Target, a putative quinol monooxygenase from Actinomycetes: MFALVVRFDLHDLAAATEFDRIVSALVTKIAANERGTLVYATHPVEGDPLARIFYEVYESRTALDVHEAQPWTREFLDNRDKYVRDVRVEFLSDGPAKGLPA

Starting design, a 75-residue minibinder: GFDEAFKEVLKEDVRAFRQFMSKKERKALKEILEKAKSGEDLKKAFKELVKKMPGLRGLYLLVEREAEEIYKAEQ

Computed backbone of the complex, before any changes:
């Protein structure tokens, strides 16, 4: 599996509203079309209205490359940059888990 | 060797992992790729960039691991 956590810090509340709107559209497309995207979970951070954390699990590095190549992913990336102040990613190694495929 | 693998991995990952970088971070990475005179200089420049832009730490570690895997496979 290829797993990661990414934190977005958004410019302001208006940017956060628009970011959430385009993320909702993206997640809908992922859920309908991306068999190799095992987890795509997006979360506001309690106590920090300008922060979002995404937890993403792909069945392989190839599945991540497939997700990156999709038209809905590319549209998201083209639209989100103006709302995002900062991005921090942590790539994850395997560990004990419940709720992920074996 | 390793320095060449590091450069090639970074080139690919800058394209492939746009979603895990800000526009500013991606631009900064492209600049060090263009300016570095060797793979060793590139690795040093990227390490210094991470000090300025801590959000790139995850990518730096991934590039280093991927480059090491390629280098070992070629030995």
């Amino acid at each position: 599996m290829f797993a990661l956590v990414v934190r977005f810090d958004l410019h302001d509340l208006a940017a956060a509203t628009e970011f959430d709107r385009i993320v909702s559209a993206l997640v809908t497309k992922i859920a309908a079309n991306e068999r190799g995207t095992l987890v795509y979970a997006t979360h506001p951070v309690e106590g920090d209205p300008l922060a979002r954390i995404f937890y993403e699990v792909y069945e392989s590095r190839t599945a991540l490359d497939v997700h990156e190549a999709q038209p809905w992913t590319r549209e998201f990336l083209d639209n989100r940059d103006k709302y995002v102040r900062d991005v921090r990613v942590e790539f994850l190694s395997d560990g004990p888990a419940k709720g992920l495929p074996a | 060797g390793f320095d060449e693998a590091f450069k090639e991995v970074l080139k690919e990952d800058v394209r492939a992992f746009r979603q895990f970088m800000s526009k500013k971070e991606r631009k900064a990475l492209k600049e060090i790729l263009e300016k570095a005179k060797s793979g060793e200089d590139l690795k040093k420049a990227f390490k210094e960039l991470v000090k300025k832009m801590p959000g790139l730490r995850g990518l730096y570690l991934l590039v280093e691991r991927e480059a090491e895997e390629i280098y070992k496979a070629e030995q």

The site combined target strands, bearing hydrophobic F2, L4, V6, V89 and F91, with helices bearing R61, L64, L77 and R80. The starting binder reached it through helix 1, the following loop and helix 4. All structures and binding effects described here were predicted by computation, not measured in the laboratory.

## L62F

L62F probably left the binder holding the target a little or somewhat more tightly than before. In binder helix 4, both leucine and phenylalanine rested against target F2 and F91. With the partners unchanged, the aromatic ring presumably fitted this aromatic patch better. The variant became the parent.

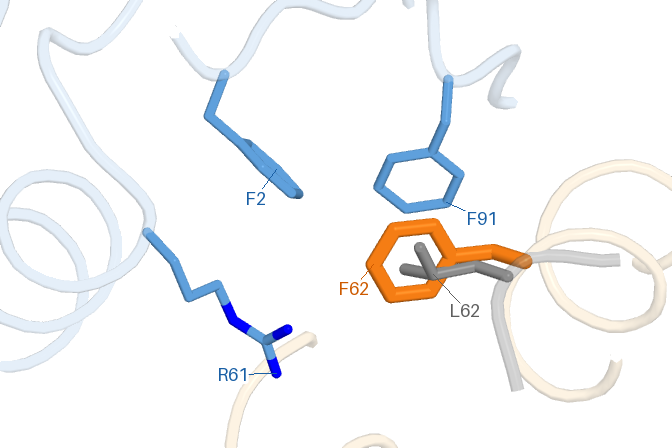
L62F beside target F2, R61 and F91, with the old side chain in gray, the new one in orange and target residues in blue. Only one of the repeated predictions is pictured each time, with dashes for its possible hydrogen bonds; some don't hold up in repeat predictions, and the text doesn't count them.

## G55S

Due to G55S, the predicted interaction was severely undermined. Binder G55, in helix 4, had only grazed target V87, R88 and V89, and the serine variant could not be placed reliably. The small polar side chain may have been hard to accommodate in this parent, which was retained.

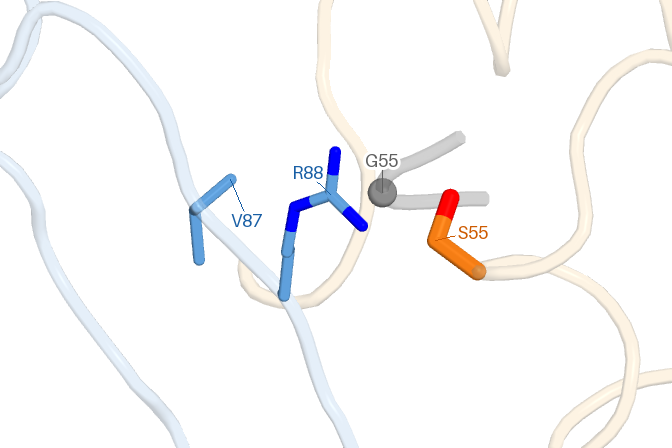
G55S near target V87 and R88.

## R18I+F20Q

The R18I+F20Q variant, modelled with the target, was seemingly a far weaker binder and was discarded. In the binder loop, R18 had lain against target L77, formed a salt bridge with D78 and hydrogen-bonded through its backbone to R80. Binder F20 had nestled among target L4, V6, L64, V89 and F91. No dependable pose emerged. Either losing the charge or putting an amide in a hydrophobic pocket could have been responsible.

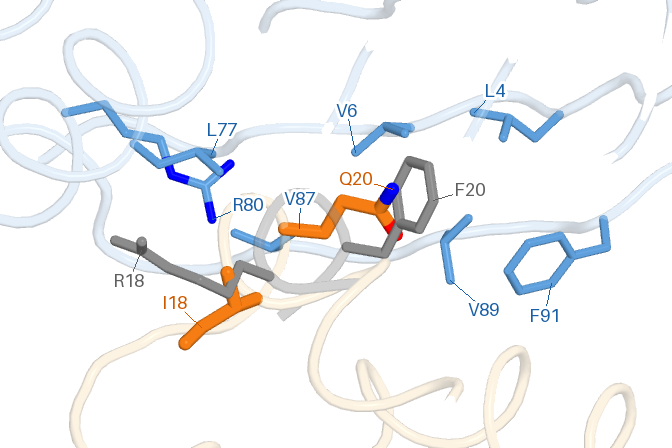
R18I+F20Q laid onto the parent's pose, with target residues including L4, V6, L77, R80 and F91.

## E25Q+L59F

With E25Q+L59F, predicted affinity increased. Binder E25, in helix 2, had merely brushed target V87, whereas Q25 hydrogen-bonded to target D86 and the V87 backbone. A neutral amide can donate hydrogen bonds and avoids repelling an aspartate, which plausibly helped. In binder helix 4, F59 remained as marginal to target V89 and F91 as leucine had been, while binder F17 lost contact with F91. Neither mutation was tested alone, and both were carried forward.

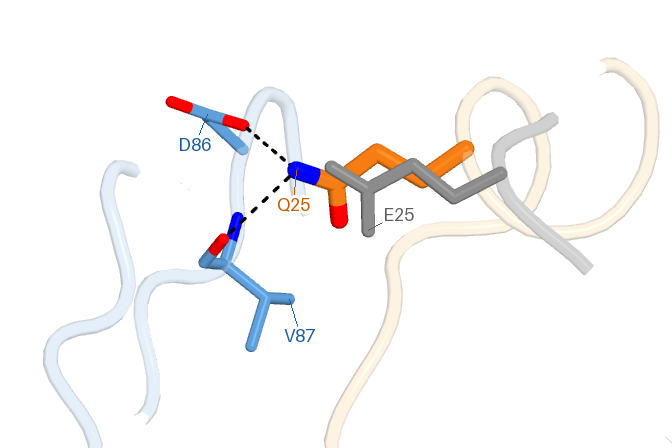
E25Q beside target D86 and V87.

## Q25T

Binding was computed for Q25T, which hurt it badly. The binder's hydrogen bonds to target D86 and the V87 backbone disappeared, and threonine made no lasting contact. Although polar, it was probably too short to span the gap. The parent kept Q25.

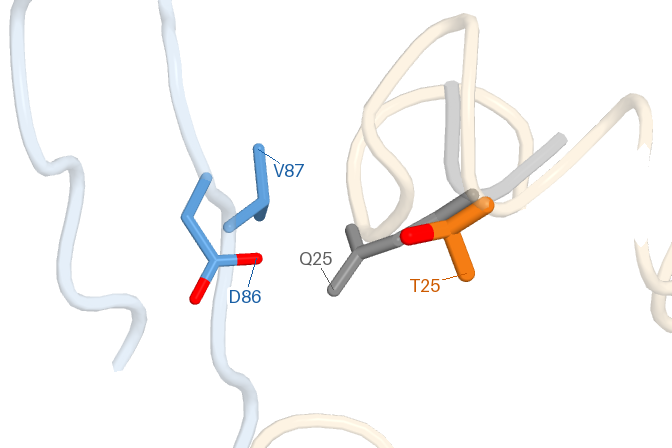
Q25T with target D86 and V87.

## Q25M+G55T

Predicted binding after Q25M+G55T was greatly reduced. Binder M25 leaned on target V87 but lacked glutamine's hydrogen bonds, and binder T55 pressed against target R88, which glycine had scarcely reached. The new packing apparently did not compensate for the polar contacts, although the branched threonine may have carried its own cost. Neither mutation was kept.

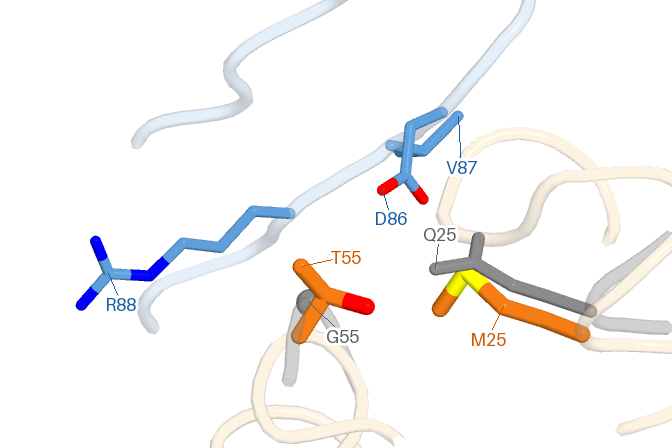
Q25M+G55T beside target D86, V87 and R88.

## E66W

E66W probably left the binder holding the target far less tightly. Binder E66, in helix 4, had formed a salt bridge with target R61, and tryptophan found no stable partner. The pose shifted: binder F2 met target F2 and F91, and binder A5 met R61, while binder F17 left target R61 and L64. Binder R18 also lost a salt bridge with target D81. The acid may have helped fix the binder's orientation, and it was retained.

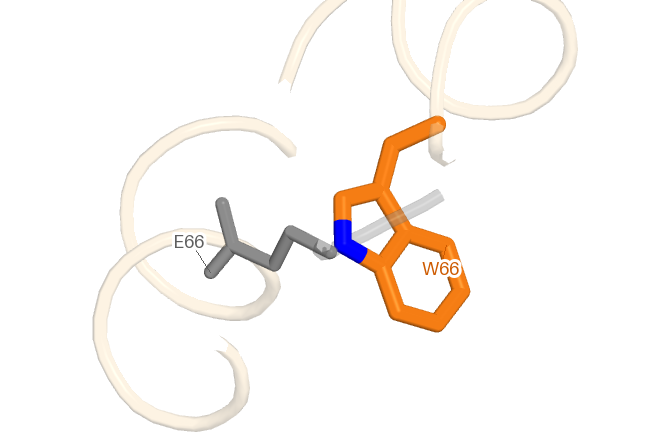
E66W with the old binder laid onto the new pose, where no target residue is near enough to be drawn.

## S22M+F62S

Due to S22M+F62S, the modelled interaction was weakened. In the binder loop, M22 spread over target D81 and V84 to V87, where serine had made little contact. Binder S62 still touched target F91 but lost F2, and binder R18 lost its bonds to target R80 and D81. Removing the ring at 62 may have outweighed the added packing, but the effects were not separated. The parent stood.

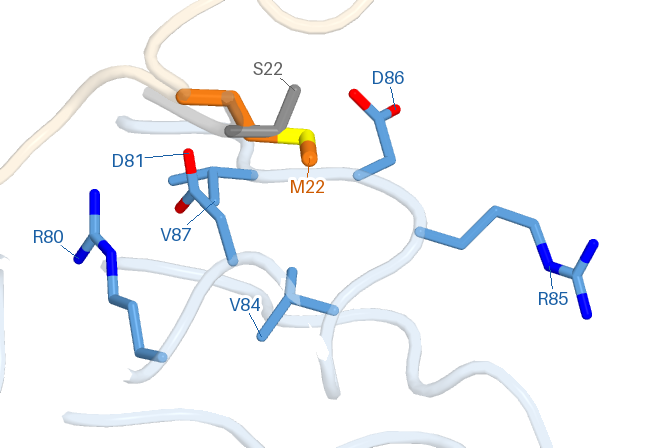
S22M beside target R80, D81 and V84 to V87.

## S22P

The modelled S22P variant was seemingly a much weaker binder and was set aside. Proline packed against target V87, but binder Q25 lost its hydrogen bond to that residue's backbone, and binder R18 its bridge to target D81. Gains elsewhere, including a salt bridge from binder R57 to target E90, did not offset this. Proline restricts the backbone and may have distorted the loop leading into helix 2.

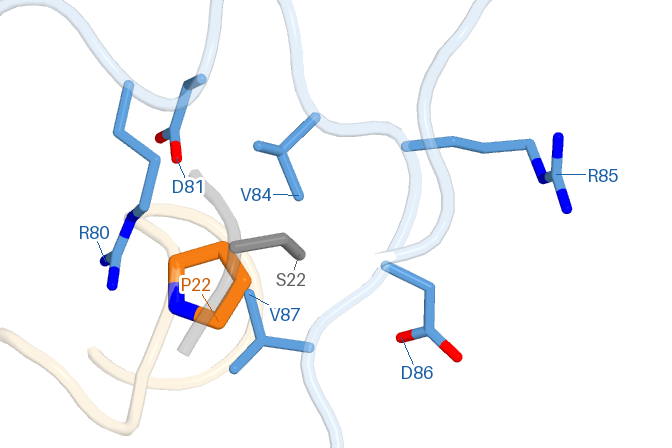
S22P beside target R80, D81 and V84 to V87.

## F20I

With F20I, predicted affinity stayed about the same. Isoleucine preserved the binder's contacts with target V89 and F91 but no longer reached L4 or L64. Meanwhile, the backbones of binder R18 and Q19 gained hydrogen bonds to target E68, suggesting that the loop compensated for the smaller hydrophobic side chain. The parent kept F20.

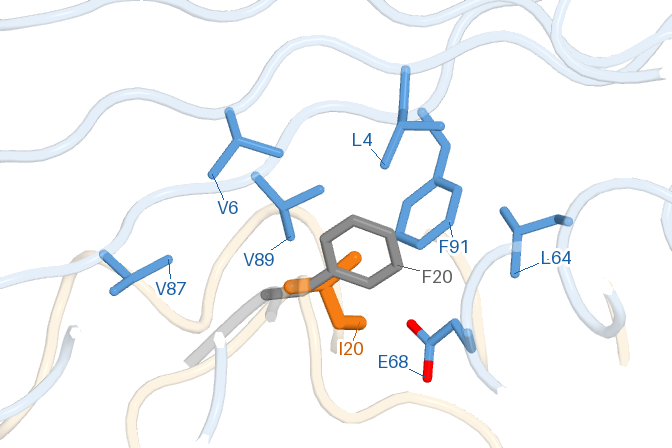
F20I among target residues including L4, V6, L64, V89 and F91.

## E66M

Binding was computed for E66M, which hurt it substantially. Methionine offered no replacement for the salt bridge to target R61, and binder F62 lost target F2, although binder F59 settled against V89 and F91. Since methionine is slim and flexible, bulk alone seemed unlikely to explain the earlier tryptophan result. The mutation was rejected.

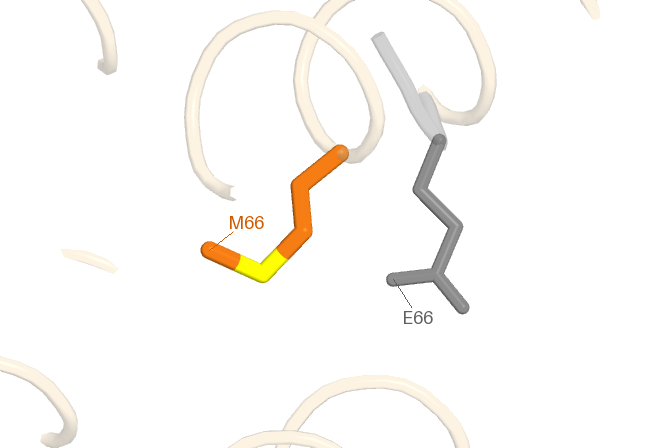
E66M with the old binder laid onto the new pose and no target residue within drawing range.

## E66L

Predicted binding after E66L was sharply reduced, and the parent was unchanged. Leucine likewise gave up the bridge to target R61 without finding another partner. Binder R18 lost target D81 and approached the like-charged R74. The agreement among the hydrophobic replacements pointed to a need for negative charge at binder position 66.

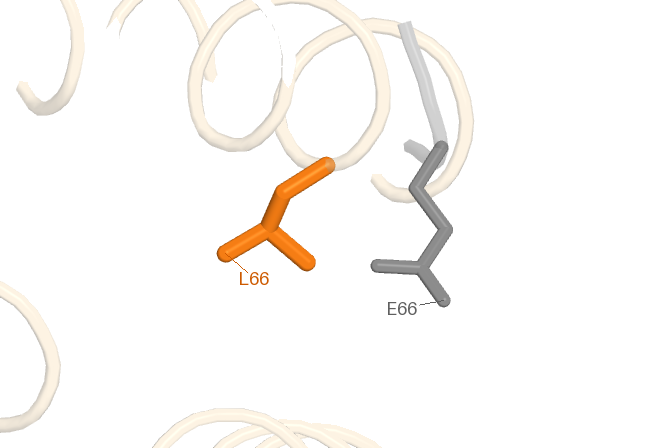
E66L with the old binder laid onto the new pose, too far from the target for any of its residues to be drawn.

## F59Y+E66D

F59Y+E66D probably left the binder holding the target less tightly. Binder Y59 packed against target F91 more than phenylalanine had, and binder D66 preserved the bridge to target R61. Binder R57 gained a bridge to target E90, while R18 lost its bridge to D81. The decline was milder than when position 66 was uncharged, but could have reflected either the shorter acid or the added hydroxyl. Neither was adopted.

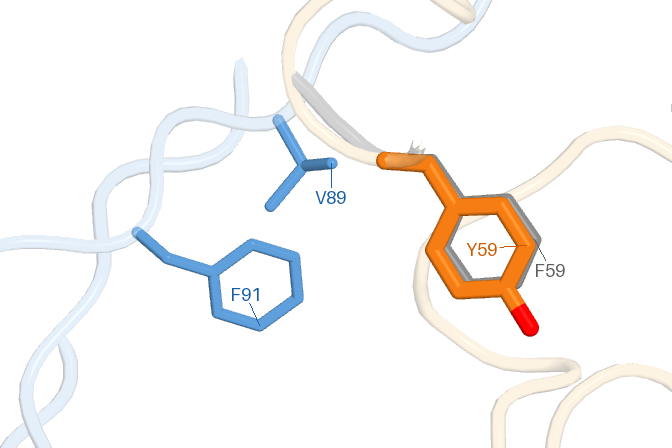
F59Y beside target V89 and F91.

## M21L+G55S

Due to M21L+G55S, the predicted interaction was reinforced, and the variant became the parent. In the binder loop, L21 maintained methionine's backbone hydrogen bond to target R80. Binder S55 now hydrogen-bonded to target D86 and rested against R88, where glycine had contributed little.

G55S alone had fared very poorly in an earlier parent, so its effect seemed to depend on context. Replacing acidic E25 may have made the surroundings of target D86 more hospitable, but binder L21 or F59 could also have made the difference.

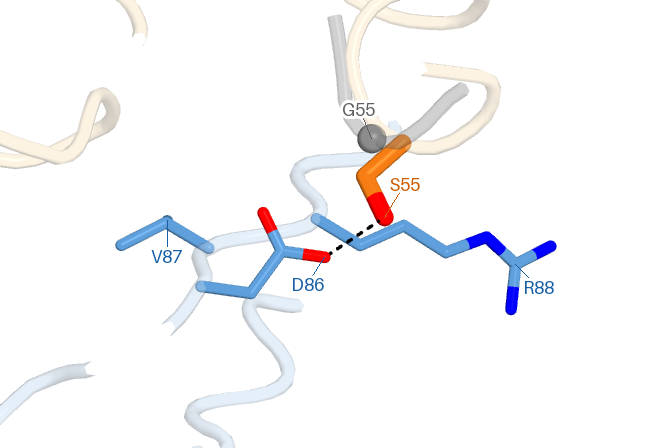
G55S beside target D86, V87 and R88.

## Q25Y

The Q25Y variant, modelled in the complex, was seemingly a far weaker binder and was not retained. Tyrosine still hydrogen-bonded to target D86, but packed against V87 instead of bonding to its backbone. Binder R18 also lost a hydrogen bond to the backbone of target L77. Reaching D86 thus appeared insufficient: every replacement for glutamine had forfeited the V87 backbone bond.

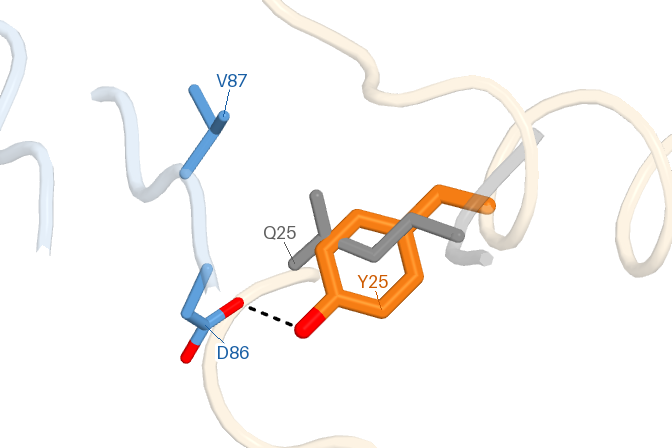
Q25Y beside target D86 and V87.

## F17M+S22Y

With F17M+S22Y, predicted affinity hardly moved. In binder helix 1, M17 kept contact with target R61 but exchanged L64 and E68 for F2 and F91. Binder Y22 covered target V84 to V87, which serine had at most skimmed, and hydrogen-bonded to the R85 backbone. Binder R18 lost its bond to the target L77 backbone. Gains and losses may have cancelled, and the parent remained.

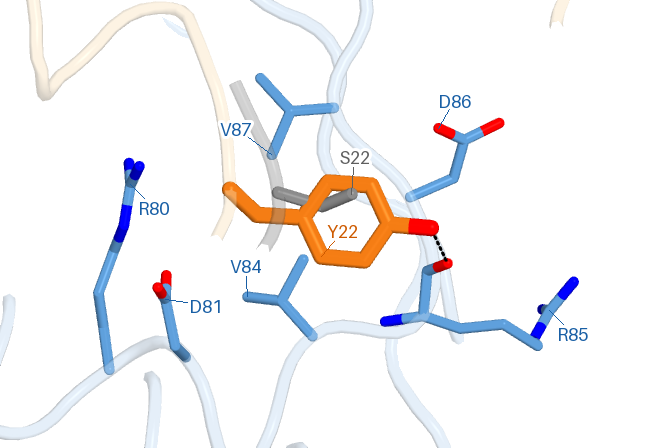
S22Y beside target R80, D81 and V84 to V87.

## A16K+F20I

Binding was computed for A16K+F20I, which hurt it severely. In binder helix 1, A16 had just reached target E68, whereas K16 formed a salt bridge with target D65 but sat near positively charged R61. Binder I20 held target V89 and F91 while losing L4, V6 and L64. F20I had been tolerated alone, which cast suspicion on the lysine, though the parent had since changed. Both mutations were dropped.

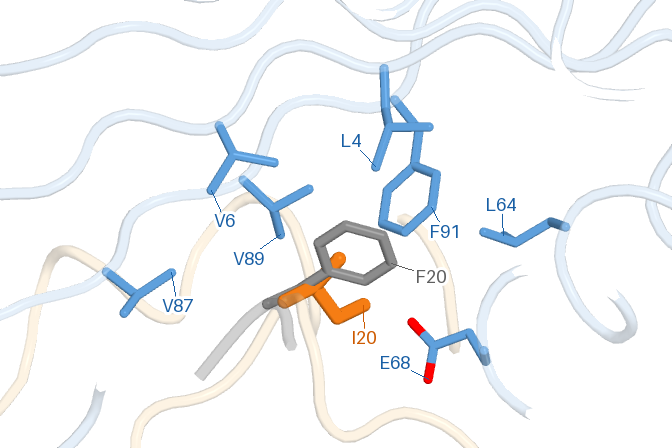
F20I among target residues including L4, V6, L64, E68, V89 and F91.

## F17L

Predicted binding after F17L was improved, and the mutation was kept. Binder F17 had packed against target R61, L64 and E68, whereas leucine only brushed R61, L64 and F91. Binder R18 also lost its hydrogen bond to the target L77 backbone. These thinner contacts did not explain the gain.

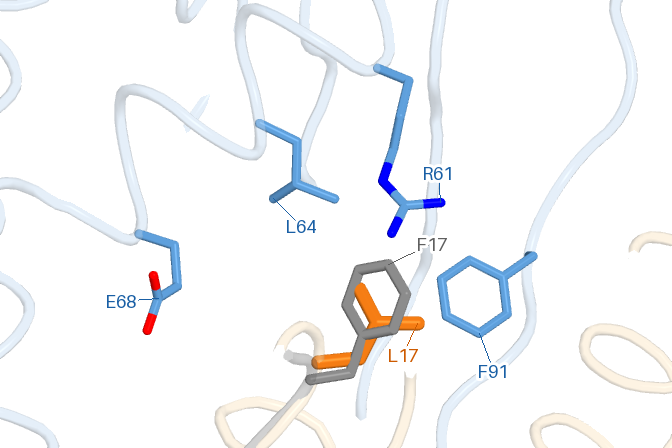
F17L near target R61, L64, E68 and F91.

## The resulting design

The best design carried F17L+M21L+E25Q+G55S+L59F+L62F. It was predicted to bind far better than the starting design, with a confidently modelled interface.

Final sequence: GFDEAFKEVLKEDVRALRQFLSKKQRKALKEILEKAKSGEDLKKAFKELVKKMPSLRGFYLFVEREAEEIYKAEQ

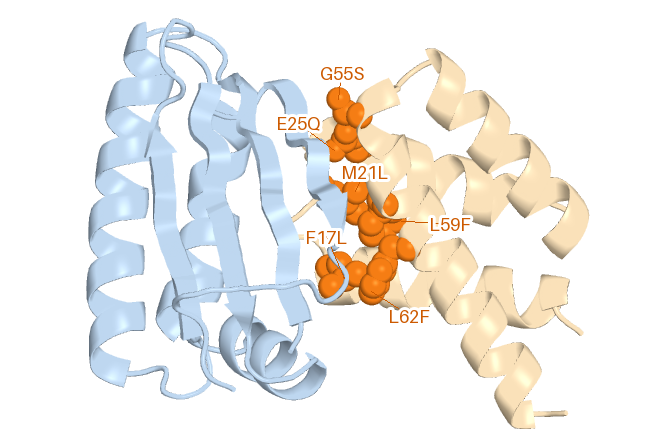
The whole final complex, with the target pale blue, the binder pale orange and side chains that differ from the start as orange spheres.

The predictions favored hydrophobic packing flanked by specific polar contacts. Binder F20 filled the pocket formed by target L4, V6, L64, V89 and F91, with isoleucine tolerated in one background, and phenylalanine at binder position 62 suited target F2 and F91. Target R61 called for an acid at binder position 66, preferably glutamate, alongside binder D13. Glutamine at 25 bonded to both target D86 and the V87 backbone, while serine at 55 added a bond to D86, but only in the later background. The binder loop held target R80 through the backbones of residues 18, 19 and 21, and leucine was preferred to phenylalanine at 17.

The predictions argued against hydrophobic residues at binder position 66, replacing Q25, and proline at 22. Less certainly, because they came paired with other mutations, they disfavored polar residues at 20 and 62 and a lysine at 16, near target R61. Extra packing alone was no reliable guide to better predicted binding.